A binder for this site on a YHS domain-containing protein from Betaproteobacteria had to meet two kinds of chemistry at once. The helical part of the site presented aromatic and aliphatic side chains, whereas the neighbouring strands presented charged side chains and polar backbone groups, which are costly to bury without partners. Variants of an 84-residue helical minibinder were ranked against this mixed surface. All structures and binding outcomes were computed, and none was measured.

Target sequence: MTEKVKDVVCGMEVDAASFAHDYAGSRYAFCSAQCRDRFLSHPHLFIGLHGRPAPKQEGRSVLKQRSFELNAPLAPEQAHTVIEHVKTLMGIEAVEAEEARVRITYDLLQVSAEDIESALVAAGAKLGVGWATALKRGFVHFTEECEVGNLEVGPRFGSQRSPGGASCHGKH

Starting binder sequence: SREKILEELRKRVKPKADKLVAEYKKIEKLSDLDVERYFDEFFKIIEDEVRKLGLSEEEVIEYGAEVILWFIAQGYLSFLFHNQ

Co-folded model of the target and the binder:
């Protein structure tokens, strides 16, 4: 007898023991470490808070399209390997490799730019080097964390439609 | 001193950053690629000014990050999201 539950991050039915974790008095299970870690970082993207439905429960997606710079163009066989590996992440909608750039369309609720960068490196790609490139990656990570944090709790001080970045500690 | 370096960097960056903001505010609907290009240009302005100071690579990274965060706090990136 197999007990199945829904992974609240990706919607797949999984074994109740799969990557299981207790949160706020309930047991959750996940298809992968990716979905578990996404949930642990931002649980209220996927489960409601204070009587308010989560963005994922409302059927939302937050599509992003970004270019990821590499240190050199990918050879055709290398590009194939990188593309297939990135596509194994939950939330990837499109992956296009072109010279020394990989353009990726993804759902920020399920995956971040930082996760994609790690997957690129794991597949054998090398990220572009240089001071400005490294800071740009860090800034993108920062802005994404601000955006998901804002989606998770909602704008507490805006009336109805506060601009993005409201949950970052730069408010005055 | 560190504080004087940061103050000088802000003074050097601000007029160039203001010009960049004005250019991007002319765009009626910013695409993801427009935002990406803005970030590249903004970071390049800061990198160019920090490197003029002849600092170590570690210091270039540290001061660059602090200047970026300061301009974020002044709203130099939030306008990208207010224009929808």
């Amino acid at each position: 007898m197999t007990e199945k539950v829904k992974d609240v991050v990706c919607g797949m039915e999984v074994d109740a023991a799969s990557f299981a974790h207790d949160y706020a008095g309930s047991r959750y299970a996940f298809c992968s470490a990716q979905c578990r870690d996404r949930f642990l970082s931002h649980p209220h993207l996927f489960i409601g808070l204070h009587g308010r439905p989560a963005p994922k429960q409302e059927g939302r997606s937050v599509l992003k399209q970004r270019s990821f710079e590499l240190n050199a163009p990918l050879a055709p066989e290398q590009a194939h390997t990188v593309i297939e590996h990135v596509k194994t992440l939950m939330g990837i909608e499109a992956v296009e490799a072109e010279e020394a750039r990989v353009r990726i369309t993804y759902d920020l609720l399920q995956v971040s730019a930082e996760d994609i960068e790690s997957a690129l490196v794991a597949a054998g790609a090398k990220l572009g080097v240089g001071w400005a490139t490294a800071l740009k990656r860090g800034f993108v990570h920062f802005t994404e964390e601000c955006e998901v944090g804002n989606l998770e709790v909602g704008p507490r001080f805006g009336s109805q439609r506060s601009p993005g970045g409201a949950s970052c500690h730069g408010k005055h | 001193s560190r504080e004087k370096i940061l103050e000088e960097l802000r003074k050097r960056v601000k007029p160039k950053a203001d010009k960049l903001v004005a250019e991007y505010k002319k765009i009626e609907k910013l695409s993801d690629l427009d935002v990406e290009r803005y970030f590249d240009e903004f970071f390049k302005i800061i990198e160019d000014e920090v490197r003029k100071l002849g600092l170590s690579e570690e210091e270039v990274i540290e001061y660059g990050a602090e200047v970026i965060l300061w301009f974020i706090a002044q709203g130099y990136l939030s306008f990208l999201f207010h224009n929808q």

In the starting model, binder helix 2 spanned both parts of the site, while helices 3 and 4 met target Trp131 and Phe139, respectively. Each step mutated the best design so far and was judged against it.

## Step 1: Phe39Leu

Under Phe39Leu, the predicted interface became stronger. In binder helix 2, Phe39 had rested against target Phe139; leucine kept that contact and also lay against target Lys136. The smaller, branched side chain may have fitted better between the aromatic ring and the aliphatic stem of the lysine. The mutation was carried forward.

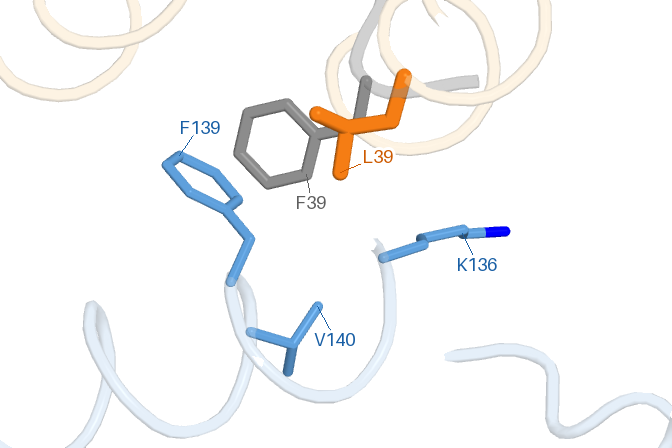
Phe39Leu beside target Lys136, Phe139 and Val140, with the old side chain in gray, the new one in orange and target residues in blue. The close-ups each come from a single predicted structure, whose polar contacts are dashed; the text follows the consensus of the predictions, so the two can differ.

## Step 2: Leu80Trp

Leu80Trp weakened predicted affinity. Neither residue made steady target contact from this helix 4 position, but binder Leu39 lost its packing with target Lys136, as did binder Phe81 with target Thr143. The bulky indole may therefore have disturbed the interface indirectly. Leucine was retained.

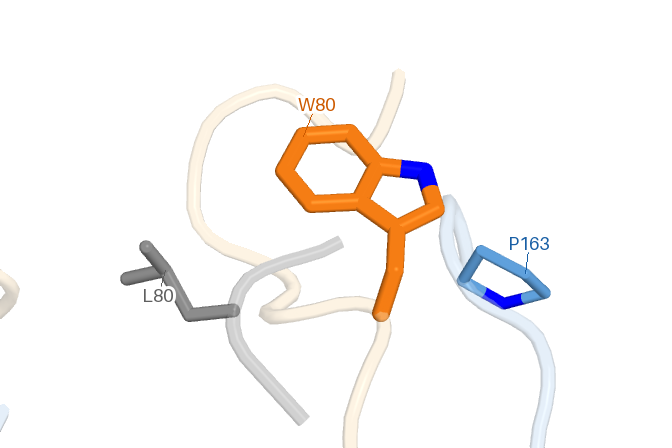
Leu80Trp with target Pro163, the earlier binder superposed on the new pose.

## Step 3: Ile61Ser and Ala65Thr

Together, Ile61Ser and Ala65Thr were predicted to strengthen binding. In binder helix 3, serine preserved the contact that isoleucine had made with target Trp131. Binder Ala65 had only grazed that ring, whereas threonine packed against target Leu135, plausibly through its methyl group. Both mutations were carried forward, and their contributions could not be separated.

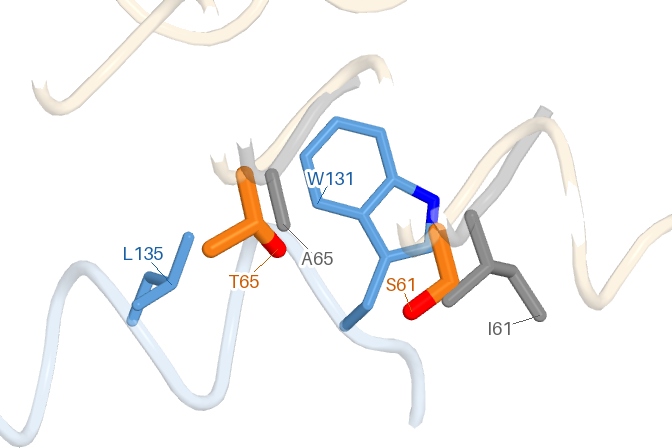
Ile61Ser and Ala65Thr with target Trp131 and Leu135.

## Step 4: Gly64Trp

The Gly64Trp variant was modelled as a far weaker binder than the best design so far. Glycine in helix 3 had made marginal contact with target Trp131. Tryptophan reached target Ala132, but binder Val60 and Ile68 lost their packing with target Trp131, and binder Thr65 with target Leu135. Despite new contacts elsewhere, the ring seemed to displace helix 3, and it was rejected.

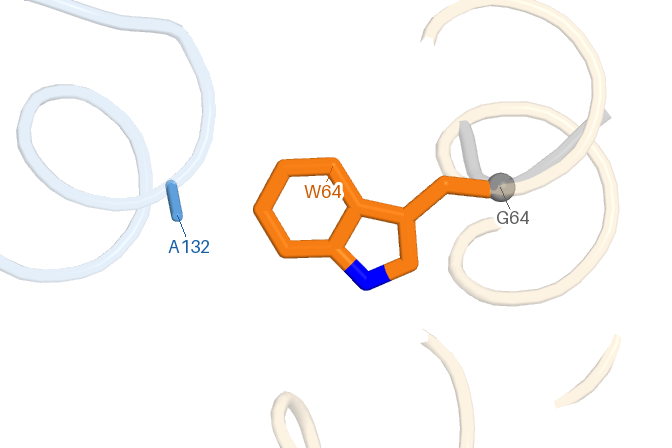
Gly64Trp with target Ala132, the earlier binder superposed on the new pose.

## Step 5: Asp32Asn

Under Asp32Asn, the computed interface became much weaker. In binder helix 2, Asp32 had lain against target Gln65 and hydrogen-bonded to its backbone; asparagine merely brushed target Leu63, Lys64 and Gln65. Because the side chains are similar in size, the loss suggested a need for the carboxylate, a stronger hydrogen-bond acceptor than an amide. Aspartate stayed.

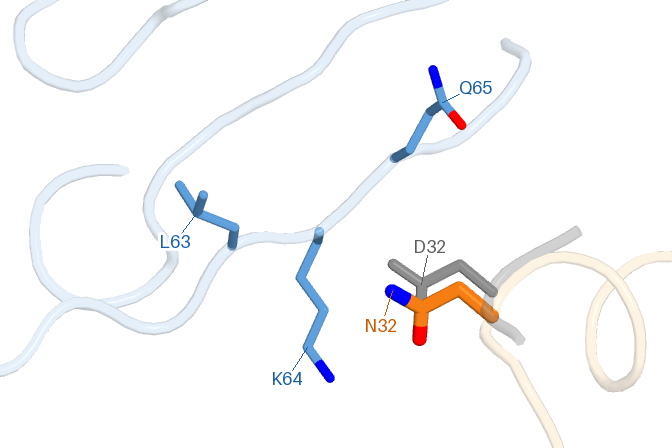
Asp32Asn with target Leu63, Lys64 and Gln65.

## Step 6: Glu36His and Glu47Val

Glu36His with Glu47Val sharply weakened predicted affinity, and the variant could not be placed reliably on the target. In binder helix 2, Glu36 had hydrogen-bonded to the backbone and side chain of target Ser67 and formed a salt bridge with target Arg101, while binder Glu47 had leaned on target Trp131. Loss of the polar network was a plausible cause, but neither mutation was isolated. Both were discarded.

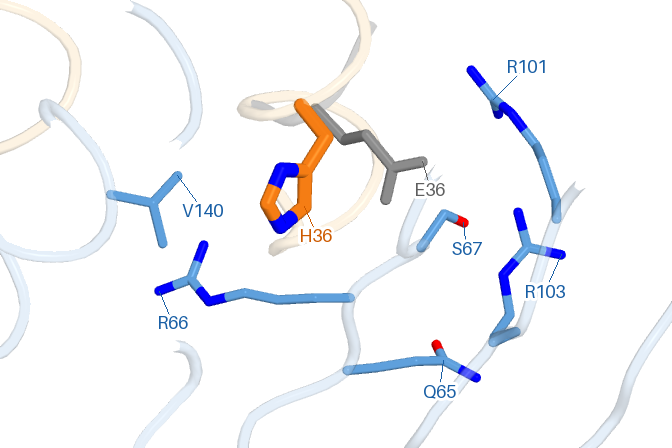
Glu36His near target Ser67, Arg101 and Arg103, the variant superposed on the earlier design's pose.

## Step 7: Arg51Val

Arg51Val was predicted to leave binding about unchanged. The helix 2 arginine had only skimmed target Trp131, and valine made no lasting contact, as might be expected at the rim of an interface. Binder Glu47 gained contact with target Ala132, and binder Phe81 with target Phe139, without evident benefit. Arginine was kept.

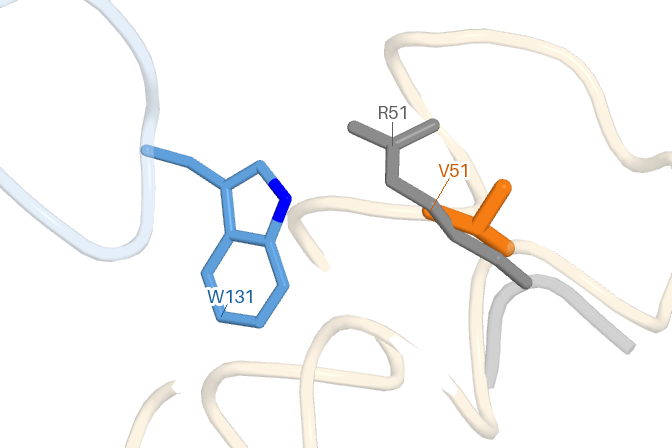
Arg51Val with target Trp131.

## Step 8: Leu69Met

The Leu69Met variant was modelled as roughly equivalent to the best design so far. Leucine in helix 3 had lightly touched target Pro163, and methionine found no steady partner. Although the pose shifted, neither side chain appeared to contribute much, and the mutation was not adopted.

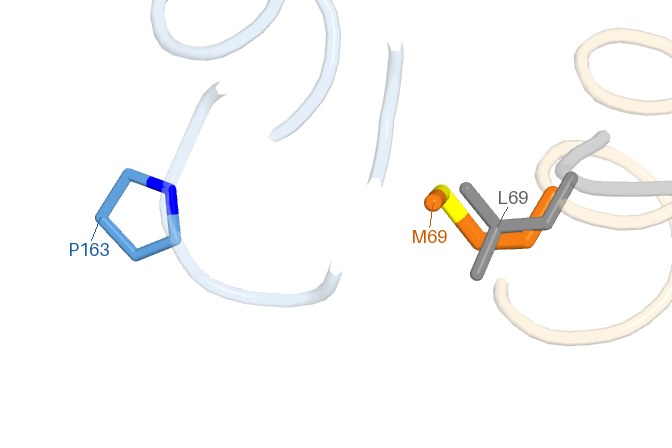
Leu69Met with target Pro163.

## Step 9: Ile68Ala

Under Ile68Ala, the predicted interface became stronger. Isoleucine in helix 3 had pressed against target Trp131, whereas alanine only grazed target Trp131 and Leu135. Binder Phe43 and Ile46 now reached the tryptophan, suggesting that the smaller residue let it settle against helix 2. This apparently outweighed the packing lost by binder Val60 and Thr65. Binder Asp32 also shifted its packing from target Gln65 to Lys64, keeping its hydrogen bond. The mutation was carried forward.

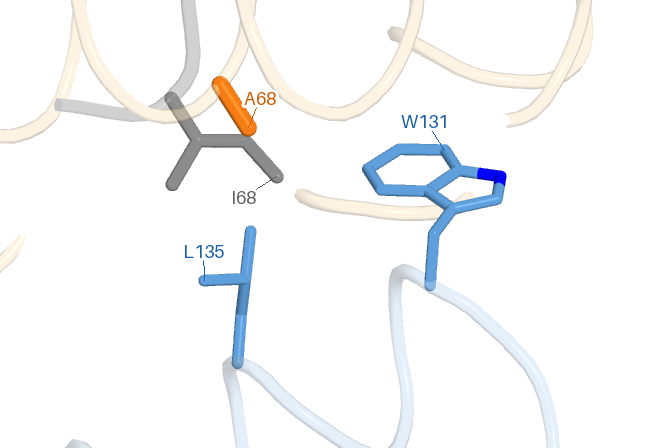
Ile68Ala with target Trp131 and Leu135.

## Step 10: Gly64Trp

Gly64Trp, now alongside binder Ala68, greatly weakened predicted affinity. Where glycine had scarcely met target Trp131, the indole lay against target Trp131, Ala132 and Leu135. However, binder Phe43 and Ile46 lost their hold on target Trp131, and binder Glu36 lost its hydrogen bond to the backbone of target Ser67. Added packing on helix 3 seemed to come at the expense of helix 2, and glycine was retained.

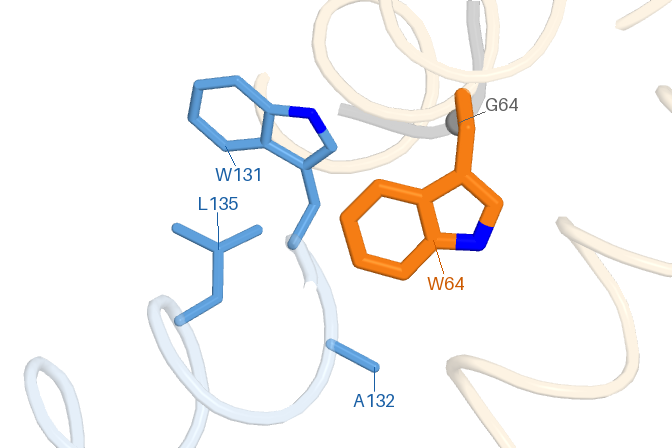
Gly64Trp with target Trp131, Ala132 and Leu135.

## Step 11: Ala68Arg and Phe81Tyr

Ala68Arg with Phe81Tyr was predicted to weaken binding severely. Arginine packed against target Trp131 and Leu135, which alanine had only brushed. In helix 4, tyrosine kept the phenylalanine's contacts with target Phe142 and Thr143 but exchanged target Gly170 for Phe139. Salt bridges formed elsewhere, and binder Ser61 lost contact with target Trp131. The contacts did not readily explain so large a loss; a charge against a hydrophobic patch may have been costly, but tyrosine could not be excluded. Neither was kept.

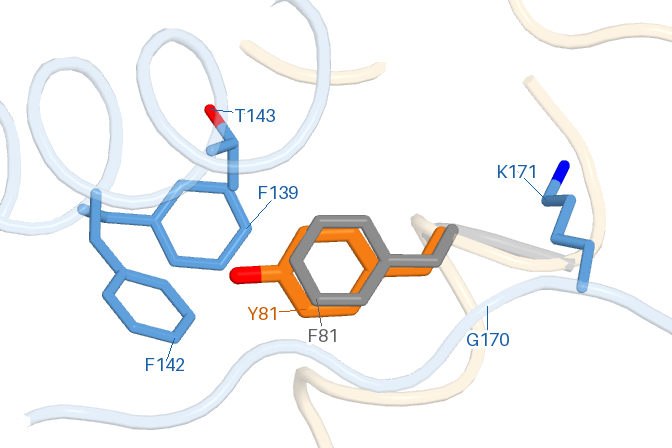
Phe81Tyr with target Phe139, Phe142, Thr143, Gly170 and Lys171.

## Step 12: Asp32Asn and Glu47Trp

The variant carrying Asp32Asn and Glu47Trp was computed to be a far weaker binder, with no dependable binding geometry. The aspartate had engaged target Lys64 and the Gln65 backbone, and the glutamate target Trp131. Asp32Asn alone had been very damaging in step 5 and may have sufficed here, leaving the effect of tryptophan unknown. The pair was dropped.

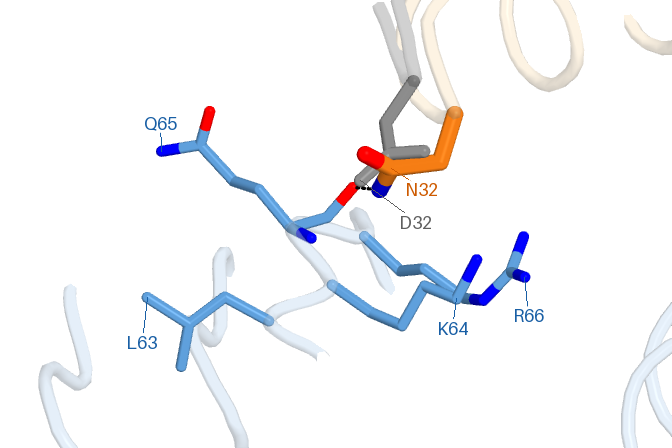
Asp32Asn with target Leu63, Lys64, Gln65 and Arg66.

## Step 13: Leu69Met

Under Leu69Met, now next to binder Ala68, the predicted interface became neither clearly stronger nor weaker. Both leucine and methionine made only glancing contact with target Leu135, and binder Phe81 lost target Gly170 at little apparent cost. The position again looked peripheral, and leucine stayed.

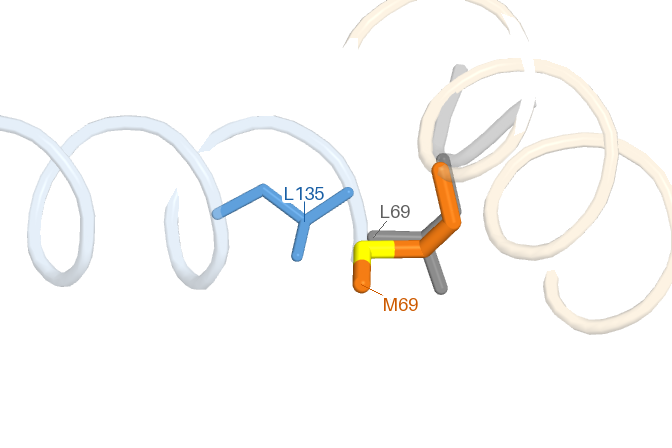
Leu69Met with target Leu135.

## Step 14: Asp32Lys

Asp32Lys greatly reduced predicted affinity. The hydrogen bond to the backbone of target Gln65 disappeared, and lysine only skimmed target Leu63 and Lys64. Binder Glu36 also lost its packing and side-chain hydrogen bond with target Ser67. A lysine side chain cannot replace a carboxylate as an acceptor, and target Lys64 may have repelled it. The mutation was rejected.

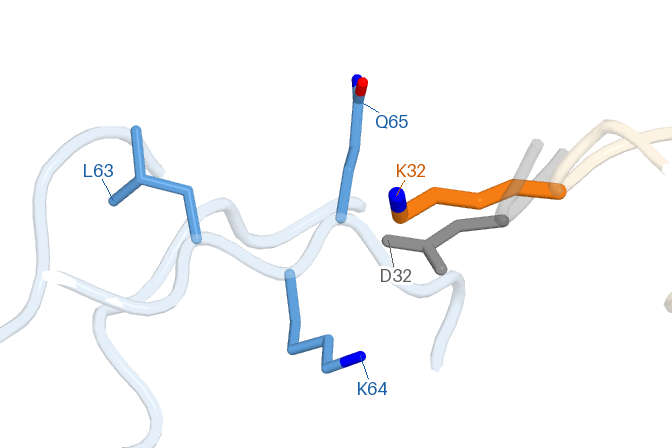
Asp32Lys with target Leu63, Lys64 and Gln65.

## Step 15: Asp32Glu and Glu36Pro

Asp32Glu with Glu36Pro was predicted to weaken binding drastically. Binder Glu32 kept the charge but lost the backbone hydrogen bond, hardly touching target Gln65. Proline retained none of the contacts of binder Glu36 with target Ser67, Arg101 and Arg103, and may also have distorted helix 2. The loss could not be apportioned between the mutations, and both were discarded.

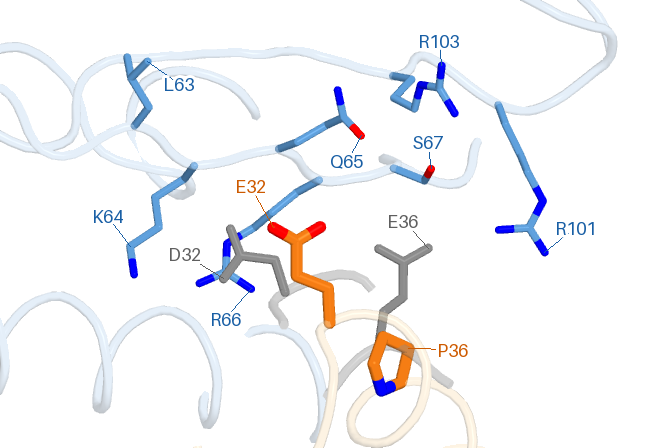
Asp32Glu and Glu36Pro with target Leu63 through Ser67, Arg101 and Arg103.

## Step 16: Gly64Tyr

The Gly64Tyr variant was modelled as a much weaker binder than the best design so far. Glycine's slight contact with target Trp131 gave way to tyrosine packing against target Ala132, while binder Ile46 and Glu47 came away from the tryptophan. As in steps 4 and 10, an aromatic ring here appeared to crowd the packing around target Trp131. Glycine was kept.

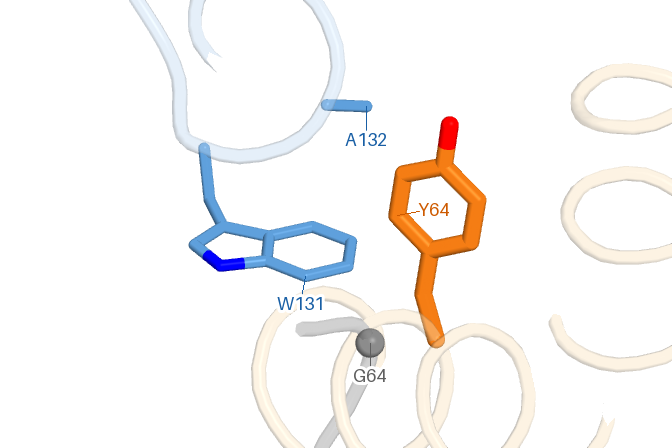
Gly64Tyr with target Trp131 and Ala132.

## Step 17: Asp32Pro

Under Asp32Pro, the computed interface became weaker. Proline gave up the aspartate's packing with target Lys64 and its hydrogen bond to target Gln65, leaving only a faint contact with the latter. This fitted a need for the carboxylate, although the contacts did not explain why proline cost less than asparagine had. Aspartate was retained.

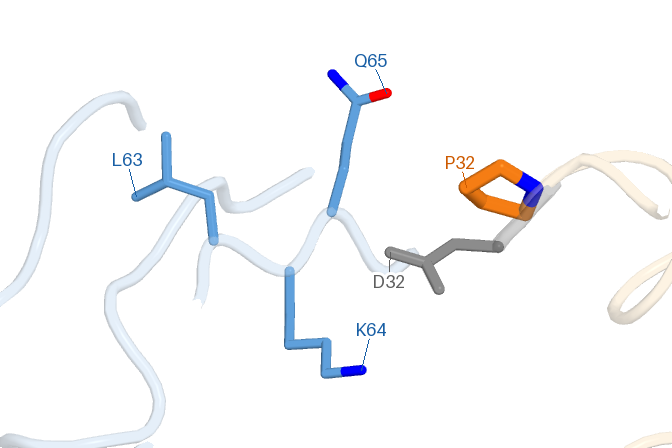
Asp32Pro with target Leu63, Lys64 and Gln65.

## Step 18: Glu47Gly

Glu47Gly left predicted affinity about as it was. Glutamate had rested against target Trp131, which glycine hardly reached, and binder Phe81 lost contact with target Gly170. Binder Phe43 and Ile46 probably supplied the more important packing around the tryptophan. The mutation was not adopted.

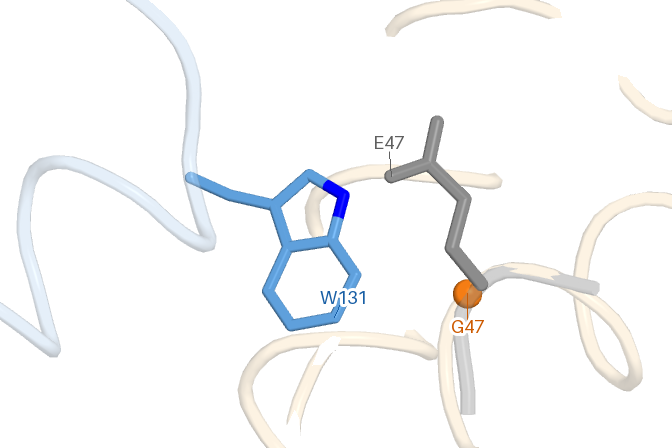
Glu47Gly with target Trp131.

## The best design and the preferences of the site

The best design overall came from step 9 and carried Phe39Leu, Ile61Ser, Ala65Thr and Ile68Ala. It was predicted to bind far better than the starting design, and its interface was modelled with confidence.

Final binder sequence: SREKILEELRKRVKPKADKLVAEYKKIEKLSDLDVERYLDEFFKIIEDEVRKLGLSEEEVSEYGTEVALWFIAQGYLSFLFHNQ

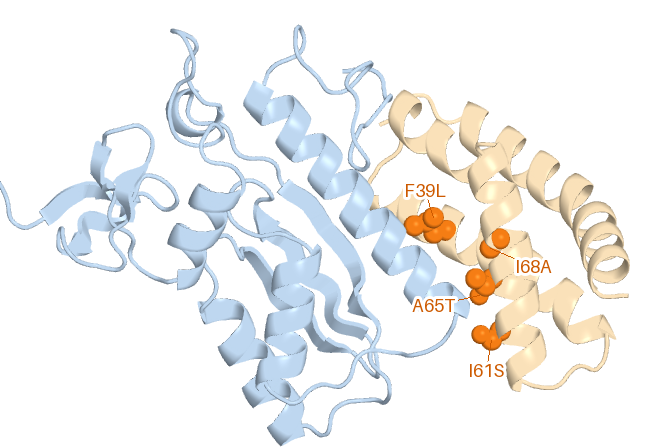
The final complex, with the target in pale blue, the binder in pale orange and side chains that differ from the start as orange spheres.

Against the target strands, the predictions favored carboxylates on binder helix 2. Binder Asp32 hydrogen-bonded to the backbone of target Gln65, and asparagine, lysine and proline each did worse. Binder Glu36 engaged target Ser67, Arg101 and Arg103, although its importance was less certain because it was only mutated in pairs. Binder Asp40, which was never varied, formed salt bridges with target Arg101 and Lys136 despite lying near the like charge of target Glu69.

Against the helical surface, the predictions favored hydrophobic packing without crowding. Binder Leu39, Leu77 and Leu80 met target Phe139, binder Phe81 met target Phe142 and Thr143, and binder Phe43 and Ile46 met target Trp131. Helix 3 did best with small residues: Gly64, Ala68 and the Ser61 and Thr65 pair. Binder positions 47, 51 and 69 tolerated the single mutations tried. The models argued against replacing Asp32, placing aromatic rings at position 64 or tryptophan at position 80, and combining Arg68 with Tyr81. They favored a binder that kept its acidic groups on the strands and left room for target Trp131 to lie against helix 2.